The target was an archaeal ArnR1-like winged helix-turn-helix domain-containing protein.

Target sequence: MAKKRERLEVIFDILSAIRDEHNNIRPTRLLYRSNLSPQMFKEYTQELVEKGFVEKKELTDGNKSFTLTKKGFEFLEKYQVIIGFIHDFGL

Starting nanobody, numbered sequentially along the chain: QVQLQESGGGLVQAGGSLRLSCAASGRVSRIYNSGWYRQAPGKEREFVATISILGSTNYADSVKGRFTISRDNAKNTVYLQMNSLKPEDTAVYYCAASQRYSLRGGLRRPDLYDYWGQGTQVTVSS

Folding the sequences together gives this model.
Amino acid sequence: MAKKRERLEVIFDILSAIRDEHNNIRPTRLLYRSNLSPQMFKEYTQELVEKGFVEKKELTDGNKSFTLTKKGFEFLEKYQVIIGFIHDFGL
Amino acid sequence: QVQLQESGGGLVQAGGSLRLSCAASGRVSRIYNSGWYRQAPGKEREFVATISILGSTNYADSVKGRFTISRDNAKNTVYLQMNSLKPEDTAVYYCAASQRYSLRGGLRRPDLYDYWGQGTQVTVSS
Repeated sequence: MAKKRERLEVIFDILSAIRDEHNNIRPTRLLYRSNLSPQMFKEYTQELVEKGFVEKKELTDGNKSFTLTKKGFEFLEKYQVIIGFIHDFGL
Repeated sequence: QVQLQESGGGLVQAGGSLRLSCAASGRVSRIYNSGWYRQAPGKEREFVATISILGSTNYADSVKGRFTISRDNAKNTVYLQMNSLKPEDTAVYYCAASQRYSLRGGLRRPDLYDYWGQGTQVTVSS
């Protein structure tokens, strides 16, 4: 059976997708990359903006995009240290 | 500093199989994702497949079901098993490694990869 992603894994997936799209990603593309329902995506992104991990920015053409804050980049860096730790111990 | 060495390329008839290997040496603890790219003459380098250090994989649509990426942590080696080869698979295949960890969506753009091998030629004759 496929295992549900834990909350931190979902957060990591969202933030890393923003980082990997030149720190600038359209909401529809981020929704696709998140592999979430539209309702869950709205909830996660609203929380991430509220807590200061992500910003919404209006582009010059009037469309919106998501970008990471310094706090968002810092989260990804610390998460990756944990991944390296898990790998080093064969877990 | 990480060094990557590809092997296993060659000439094969359509419908055949090849297995590419990418041995990593140096500071291999810096690698969080590995991938295979290919480049045909006159075309841009194209994403083929990626694998994370925890085993998560992602494939280009054009190779899904035919190619399998895998890794052997003990040997610091990544493999690409290529089955049901077609003439359009003819290209130089490059192994790449990234210090960046990513799961869903994978690392598809070449500029997300920090280290590259020299490439190995795969030629599929019709």

All structures and outcomes were computed rather than measured, with effects on binding predicted by scoring modelled interfaces.

## Trial 1: position 104

R104Y, in CDR3, was about level with the starting design by the score. Arg104 had packed against target Arg5 and Asp13, forming a salt bridge with the aspartate, whereas tyrosine only grazed both. Losing that bridge may have been offset by relieving repulsion from Arg5. The starting design remained the incumbent.

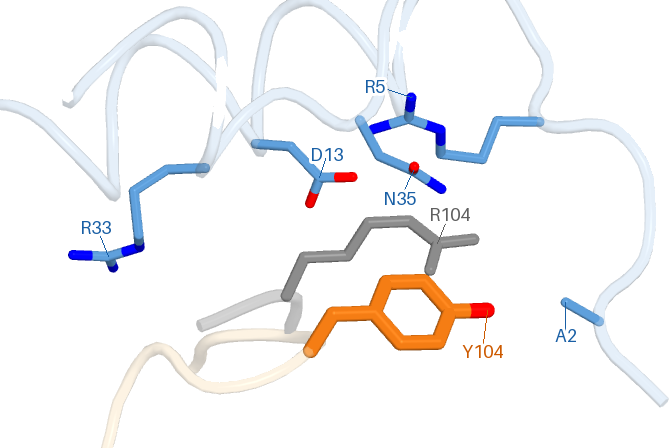
R104Y near target Arg5 and Asp13, with the old side chain gray, the new one orange and target residues blue. Throughout, dashed lines are the polar contacts of just the one model drawn; the text goes by what most predictions agree on, which may be fewer bonds.

## Trial 2: position 101

The CDR3 change Y101L was superior by the score and was carried forward. Like tyrosine, leucine packed against target Phe12, Gln80 and Ile83 and made backbone hydrogen bonds to Arg19 and Gln80. Elsewhere, binder Ile53 lost contact with target Ile83, and binder Arg100 lost its salt bridge to target Asp20. No new contact explained the gain, although a smaller aliphatic side chain may have fitted this largely nonpolar helical patch more comfortably.

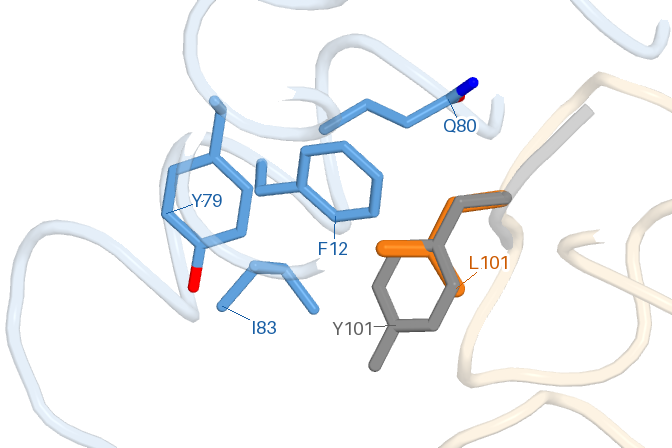
Y101L among target Phe12, Tyr79, Gln80 and Ile83.

## Trial 3: position 112

By the score, L112F was far inferior to the new incumbent. Both side chains at this CDR3 position rested against target Asp20. Binder Ile53 regained contact with target Ile83, and binder Arg109 added a salt bridge to target Glu21, so the contacts did not account for the drop. A rigid aromatic ring may have been harder to accommodate beside the aspartate.

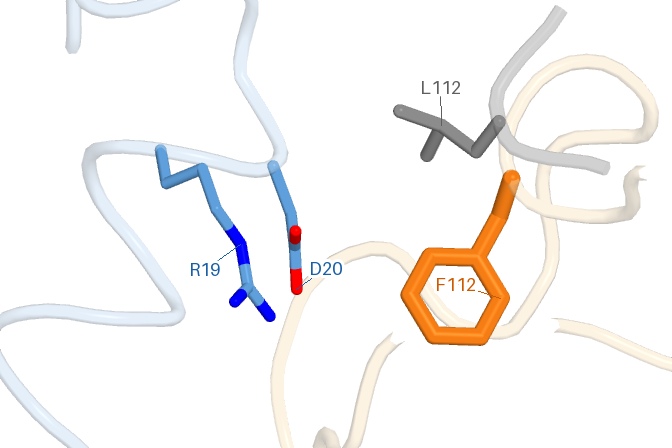
L112F beside target Arg19 and Asp20.

## Trial 4: position 106

G106Y roughly tied with the incumbent and was not kept. The CDR3 glycine had only brushed target Asp20 and Arg33, while tyrosine packed against Arg33. Binder Arg100 recovered its bridge to Asp20 and binder Leu103 reached target Glu9, but binder Ser102 lost its hydrogen bond to Asp20. These shifts may have cancelled out.

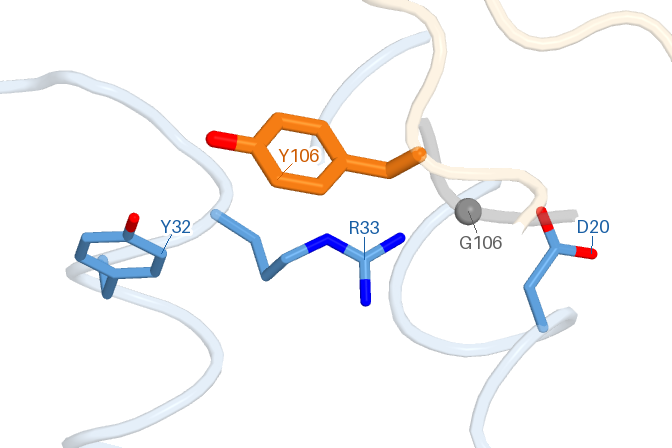
G106Y with the target's Asp20, Tyr32 and Arg33.

## Trial 5: position 106

G106N proved far inferior by the score. The variant could not be placed reliably on the target, leaving nothing to compare with glycine's marginal contacts. Because tyrosine had been tolerated here, neither bulk nor a strict need for glycine was a likely explanation.

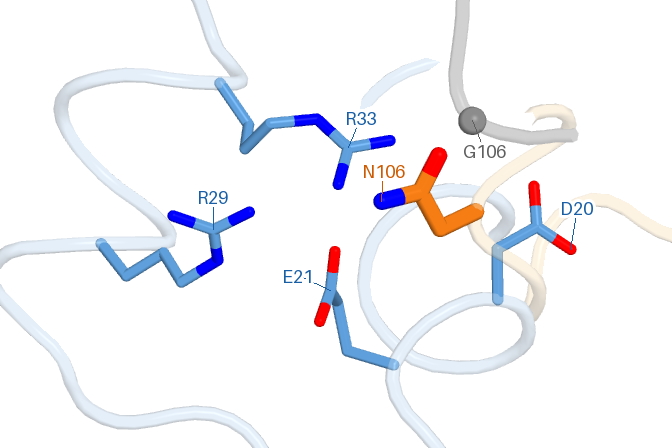
G106N laid onto the incumbent's pose, near target Asp20, Glu21, Arg29 and Arg33.

## Trial 6: position 107

With L107P in CDR3, the design was far inferior by the score. Leu107 had made only glancing contact with target Asp20, yet the proline variant yielded no dependable complex. Proline restricts the backbone and removes its amide hydrogen, so it may have distorted the loop.

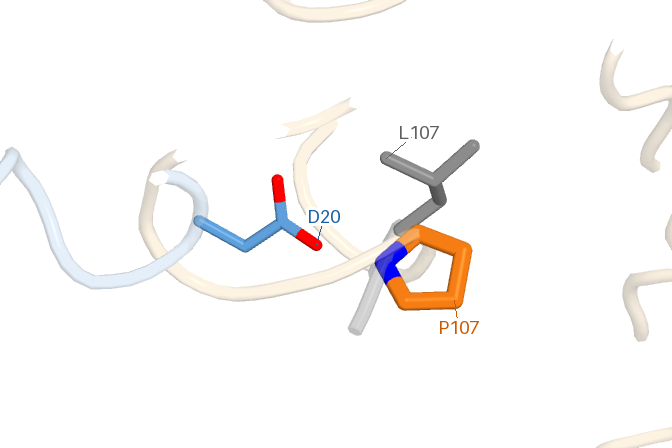
L107P superimposed on the incumbent's pose beside target Asp20.

## Trial 7: position 105

G105D was inferior to the incumbent by the score. This CDR3 glycine had lain just within reach of target Arg33, but aspartate found no stable partner despite its complementary charge. Binder Arg100 regained its bridge to target Asp20. The change may have cost loop flexibility while adding no interaction of its own.

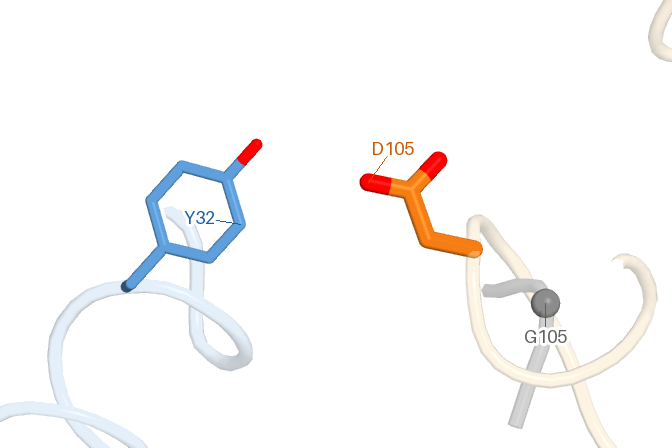
G105D shown with the target's Tyr32.

## Trial 8: position 101

The score ranked L101V as far inferior. Leucine had packed against target Phe12, Gln80 and Ile83, whereas the valine variant had no trustworthy placement. Valine is shorter and branches nearer the backbone, so it may have failed to reach this patch despite being hydrophobic.

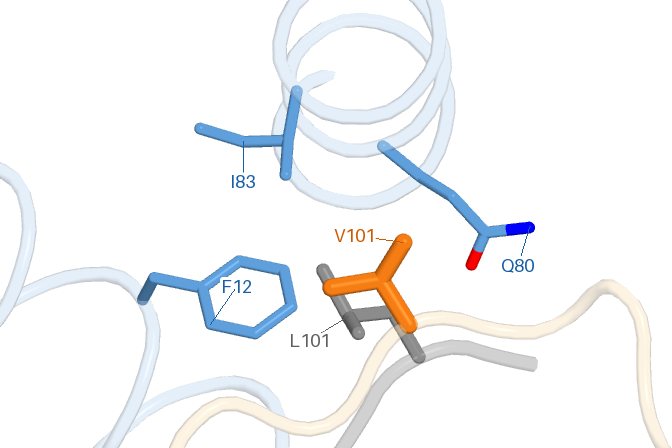
L101V with target Phe12, Gln80 and Ile83.

## Trial 9: position 105

G105E gave a design that was inferior by the score. Glutamate packed against target Arg33, which glycine had scarcely reached, but formed no salt bridge, and binder Arg104 stopped packing against target Asp13. Both acidic replacements thus fell short, suggesting that this position favored glycine's flexibility or disfavored negative charge.

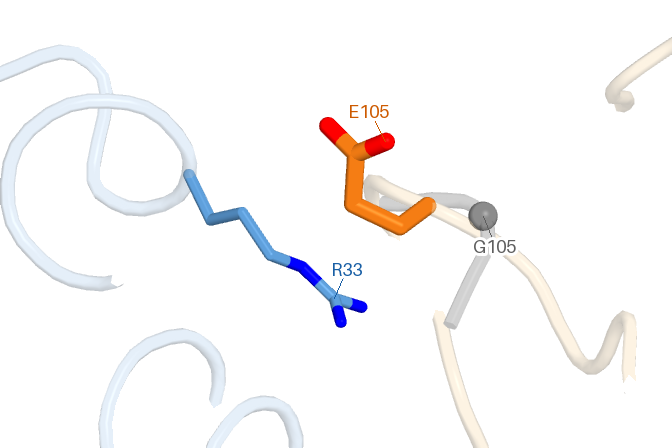
G105E next to target Arg33.

## Trial 10: position 32

In CDR1, Y32R was far inferior by the score. The incumbent's Tyr32 lay against target Gln80 and Gly84 and hydrogen-bonded to the Gln80 backbone. No reliable arrangement emerged with arginine. A flat ring probably covered the helix surface exposed at Gly84 better than a flexible, charged chain could.

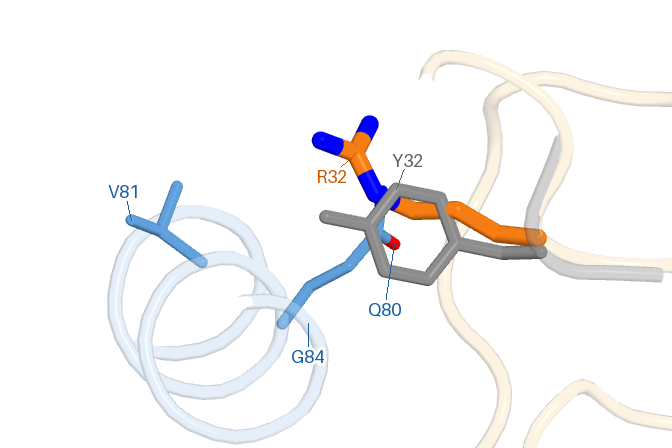
Y32R overlaid on the incumbent's pose by target Gln80, Val81 and Gly84.

## Trial 11: position 100

R100E, a charge reversal in CDR3, was far inferior to the incumbent by the score. Arg100 had packed against target Arg19 despite their like charges. Glutamate could in principle pair with Arg19, but its contacts could not be modelled with confidence. Loss of arginine's packing may have mattered, perhaps compounded by repulsion from target Asp20.

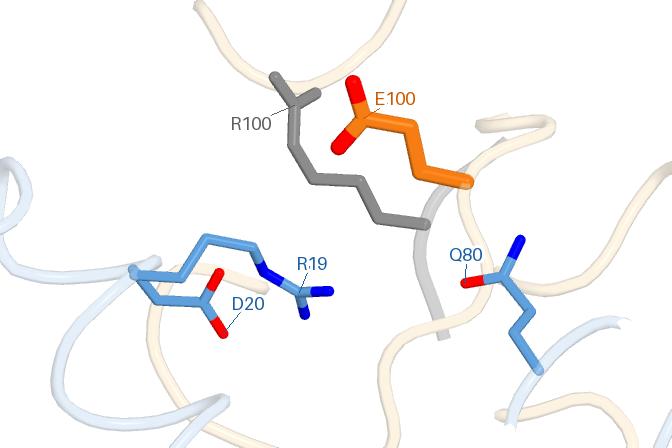
R100E laid onto the incumbent's pose, with target Arg19, Asp20 and Gln80.

## Trial 12: position 101

By the score, L101F was inferior. Phenylalanine retained leucine's packing partners and backbone hydrogen bonds. Binder Arg100 exchanged its packing against target Arg19 for the Asp20 salt bridge, and binder Ser102 lost its hydrogen bond to Asp20. Together with tyrosine and valine, this suggested that the patch suited leucine's intermediate size and shape.

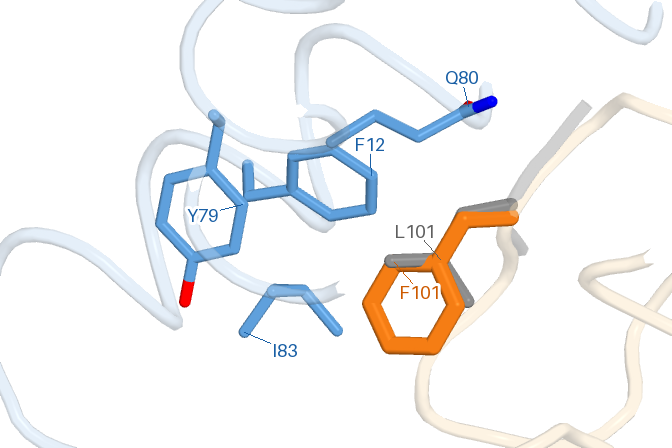
L101F among target Phe12, Tyr79, Gln80 and Ile83.

## Trial 13: position 107

L107I came out inferior by the score. Leucine's faint contact with target Asp20 gave way to no persistent contact, although binder Arg100 regained its bridge to that aspartate. Isoleucine, like proline, constrains the backbone more than leucine does, so both results may have reflected an effect on loop shape.

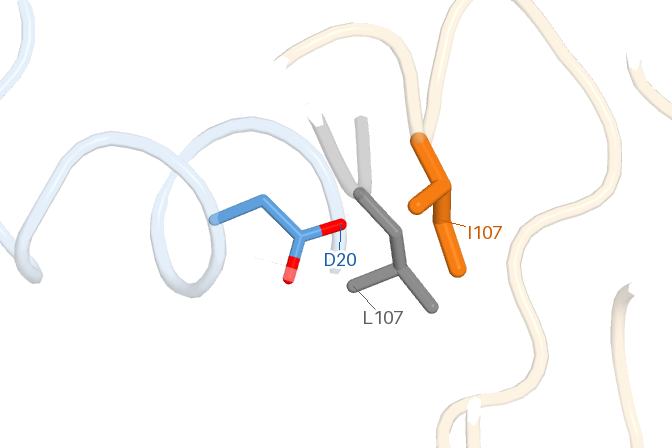
L107I near target Asp20.

## Trial 14: position 32

Y32S left the design far inferior by the score. The change removed the ring that had covered target Gln80 and Gly84, and the resulting complex was too uncertain to interpret. Serine's hydroxyl probably could not reach as far as tyrosine's. As with arginine, the result pointed to a need for tyrosine's shape.

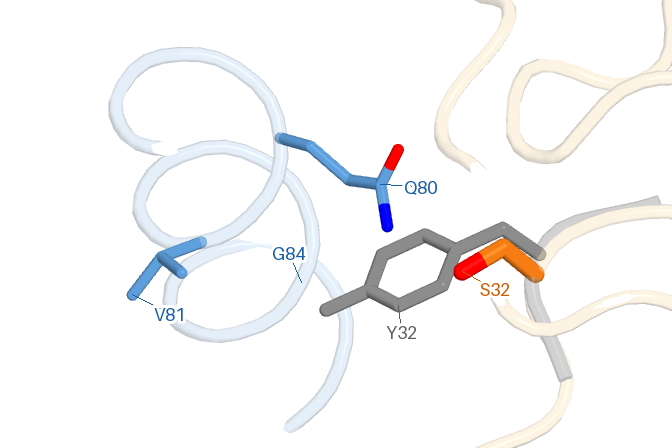
Y32S superimposed on the incumbent's pose near target Gln80, Val81 and Gly84.

## Trial 15: position 100

R100S was far inferior by the score. Serine removed both the like charge beside target Arg19 and the long chain that had packed against it, and no credible binding geometry was predicted. Since a neutral replacement also fared badly, the glutamate result probably reflected the loss of arginine and not just an added negative charge.

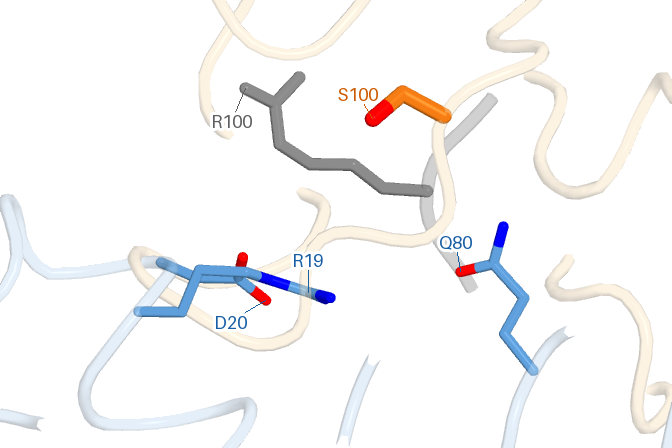
R100S overlaid on the incumbent's pose beside target Arg19, Asp20 and Gln80.

## Trial 16: position 53

The CDR2 change I53L ranked as inferior by the score. Leucine preserved packing against target His87 but lost the backbone hydrogen bond that Ile53 had made to it. Moving the side-chain branch may have shifted the backbone enough to break that bond.

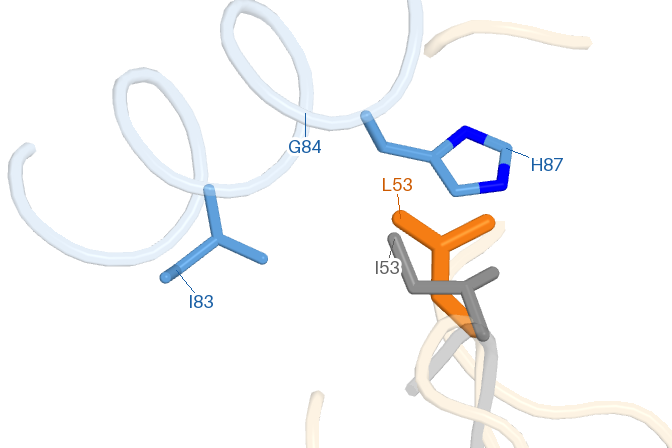
I53L with target Ile83, Gly84 and His87.

## Trial 17: position 103

L103Y, in CDR3, was inferior by the score. Leucine had packed against target Phe12. Tyrosine instead lay against target Asp13, Ala17 and Arg33, with a hydrogen bond to Arg33 and a backbone hydrogen bond to Ser16. Binder Arg100 regained its bridge to target Asp20, but binder Arg104 lost its packing against Asp13. The bulky ring may have gained its contacts at the expense of the loop's overall fit.

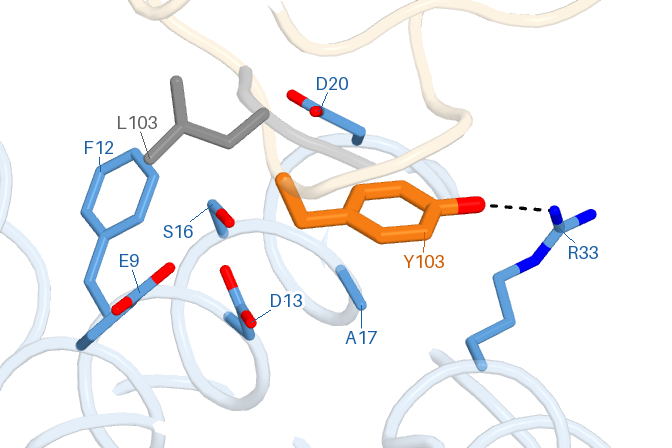
L103Y amid target Phe12, Asp13, Ser16, Ala17 and Arg33.

## Trial 18: position 103

L103G was superior by the score and became the incumbent. Glycine gave up leucine's packing against target Phe12 and made a backbone hydrogen bond to target Ser16. Binder Arg104 gained a backbone hydrogen bond to target Asp13, and binder Arg100 recovered its bridge to target Asp20, while binder Ser102 lost its bond to Asp20. Tyrosine had also produced the Ser16 bond and the bridge, so glycine's advantage may have lain in letting the backbone approach Asp13.

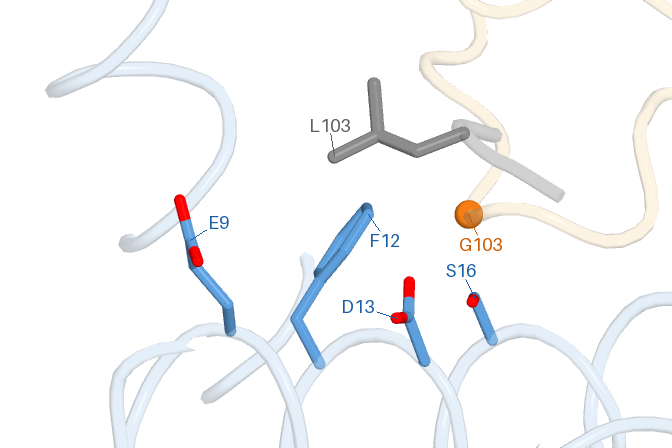
L103G beside target Glu9, Phe12, Asp13 and Ser16.

## Final design and predicted preferences

The best design overall carried Y101L/L103G. It was far superior to the starting design by the score, and its interface was predicted with moderate confidence.

Final sequence: QVQLQESGGGLVQAGGSLRLSCAASGRVSRIYNSGWYRQAPGKEREFVATISILGSTNYADSVKGRFTISRDNAKNTVYLQMNSLKPEDTAVYYCAASQRLSGRGGLRRPDLYDYWGQGTQVTVSS

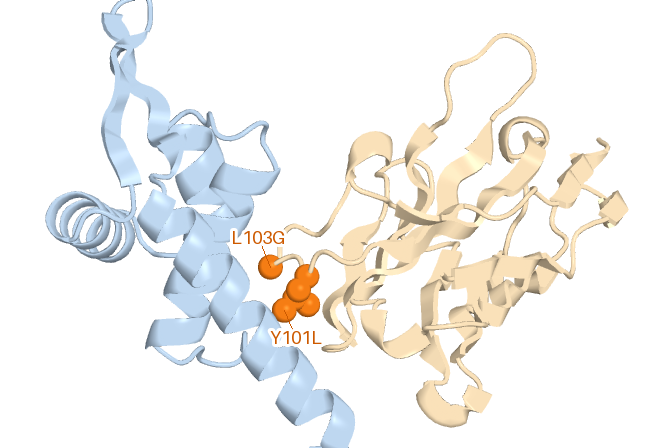
The final complex, with the target pale blue, the binder pale orange and Y101L/L103G marked by orange spheres.

The predictions favored a CDR3 lying close to the target's helices, with leucine at binder position 101 against target Phe12, Gln80 and Ile83, and glycine at 103 bonding through its backbone to target Ser16. They also favored binder Arg100 beside target Arg19 and Asp20, binder Tyr32 over target Gln80 and Gly84, and binder Ile53 against target Ile83 and His87. Binder Leu54 contacted target Ile83, and binder Arg109 bonded to target Asp20 and His22, but neither was varied. Binder positions 104 and 106 tolerated tyrosine without benefit.

On the binder, the predictions argued against aromatic rings at 101, 103 and 112, valine at 101, acidic residues at 105, asparagine at 106, and the tested replacements of Tyr32, Ile53, Arg100 and Leu107. Side-chain fit and loop shape appeared to matter more than added contacts.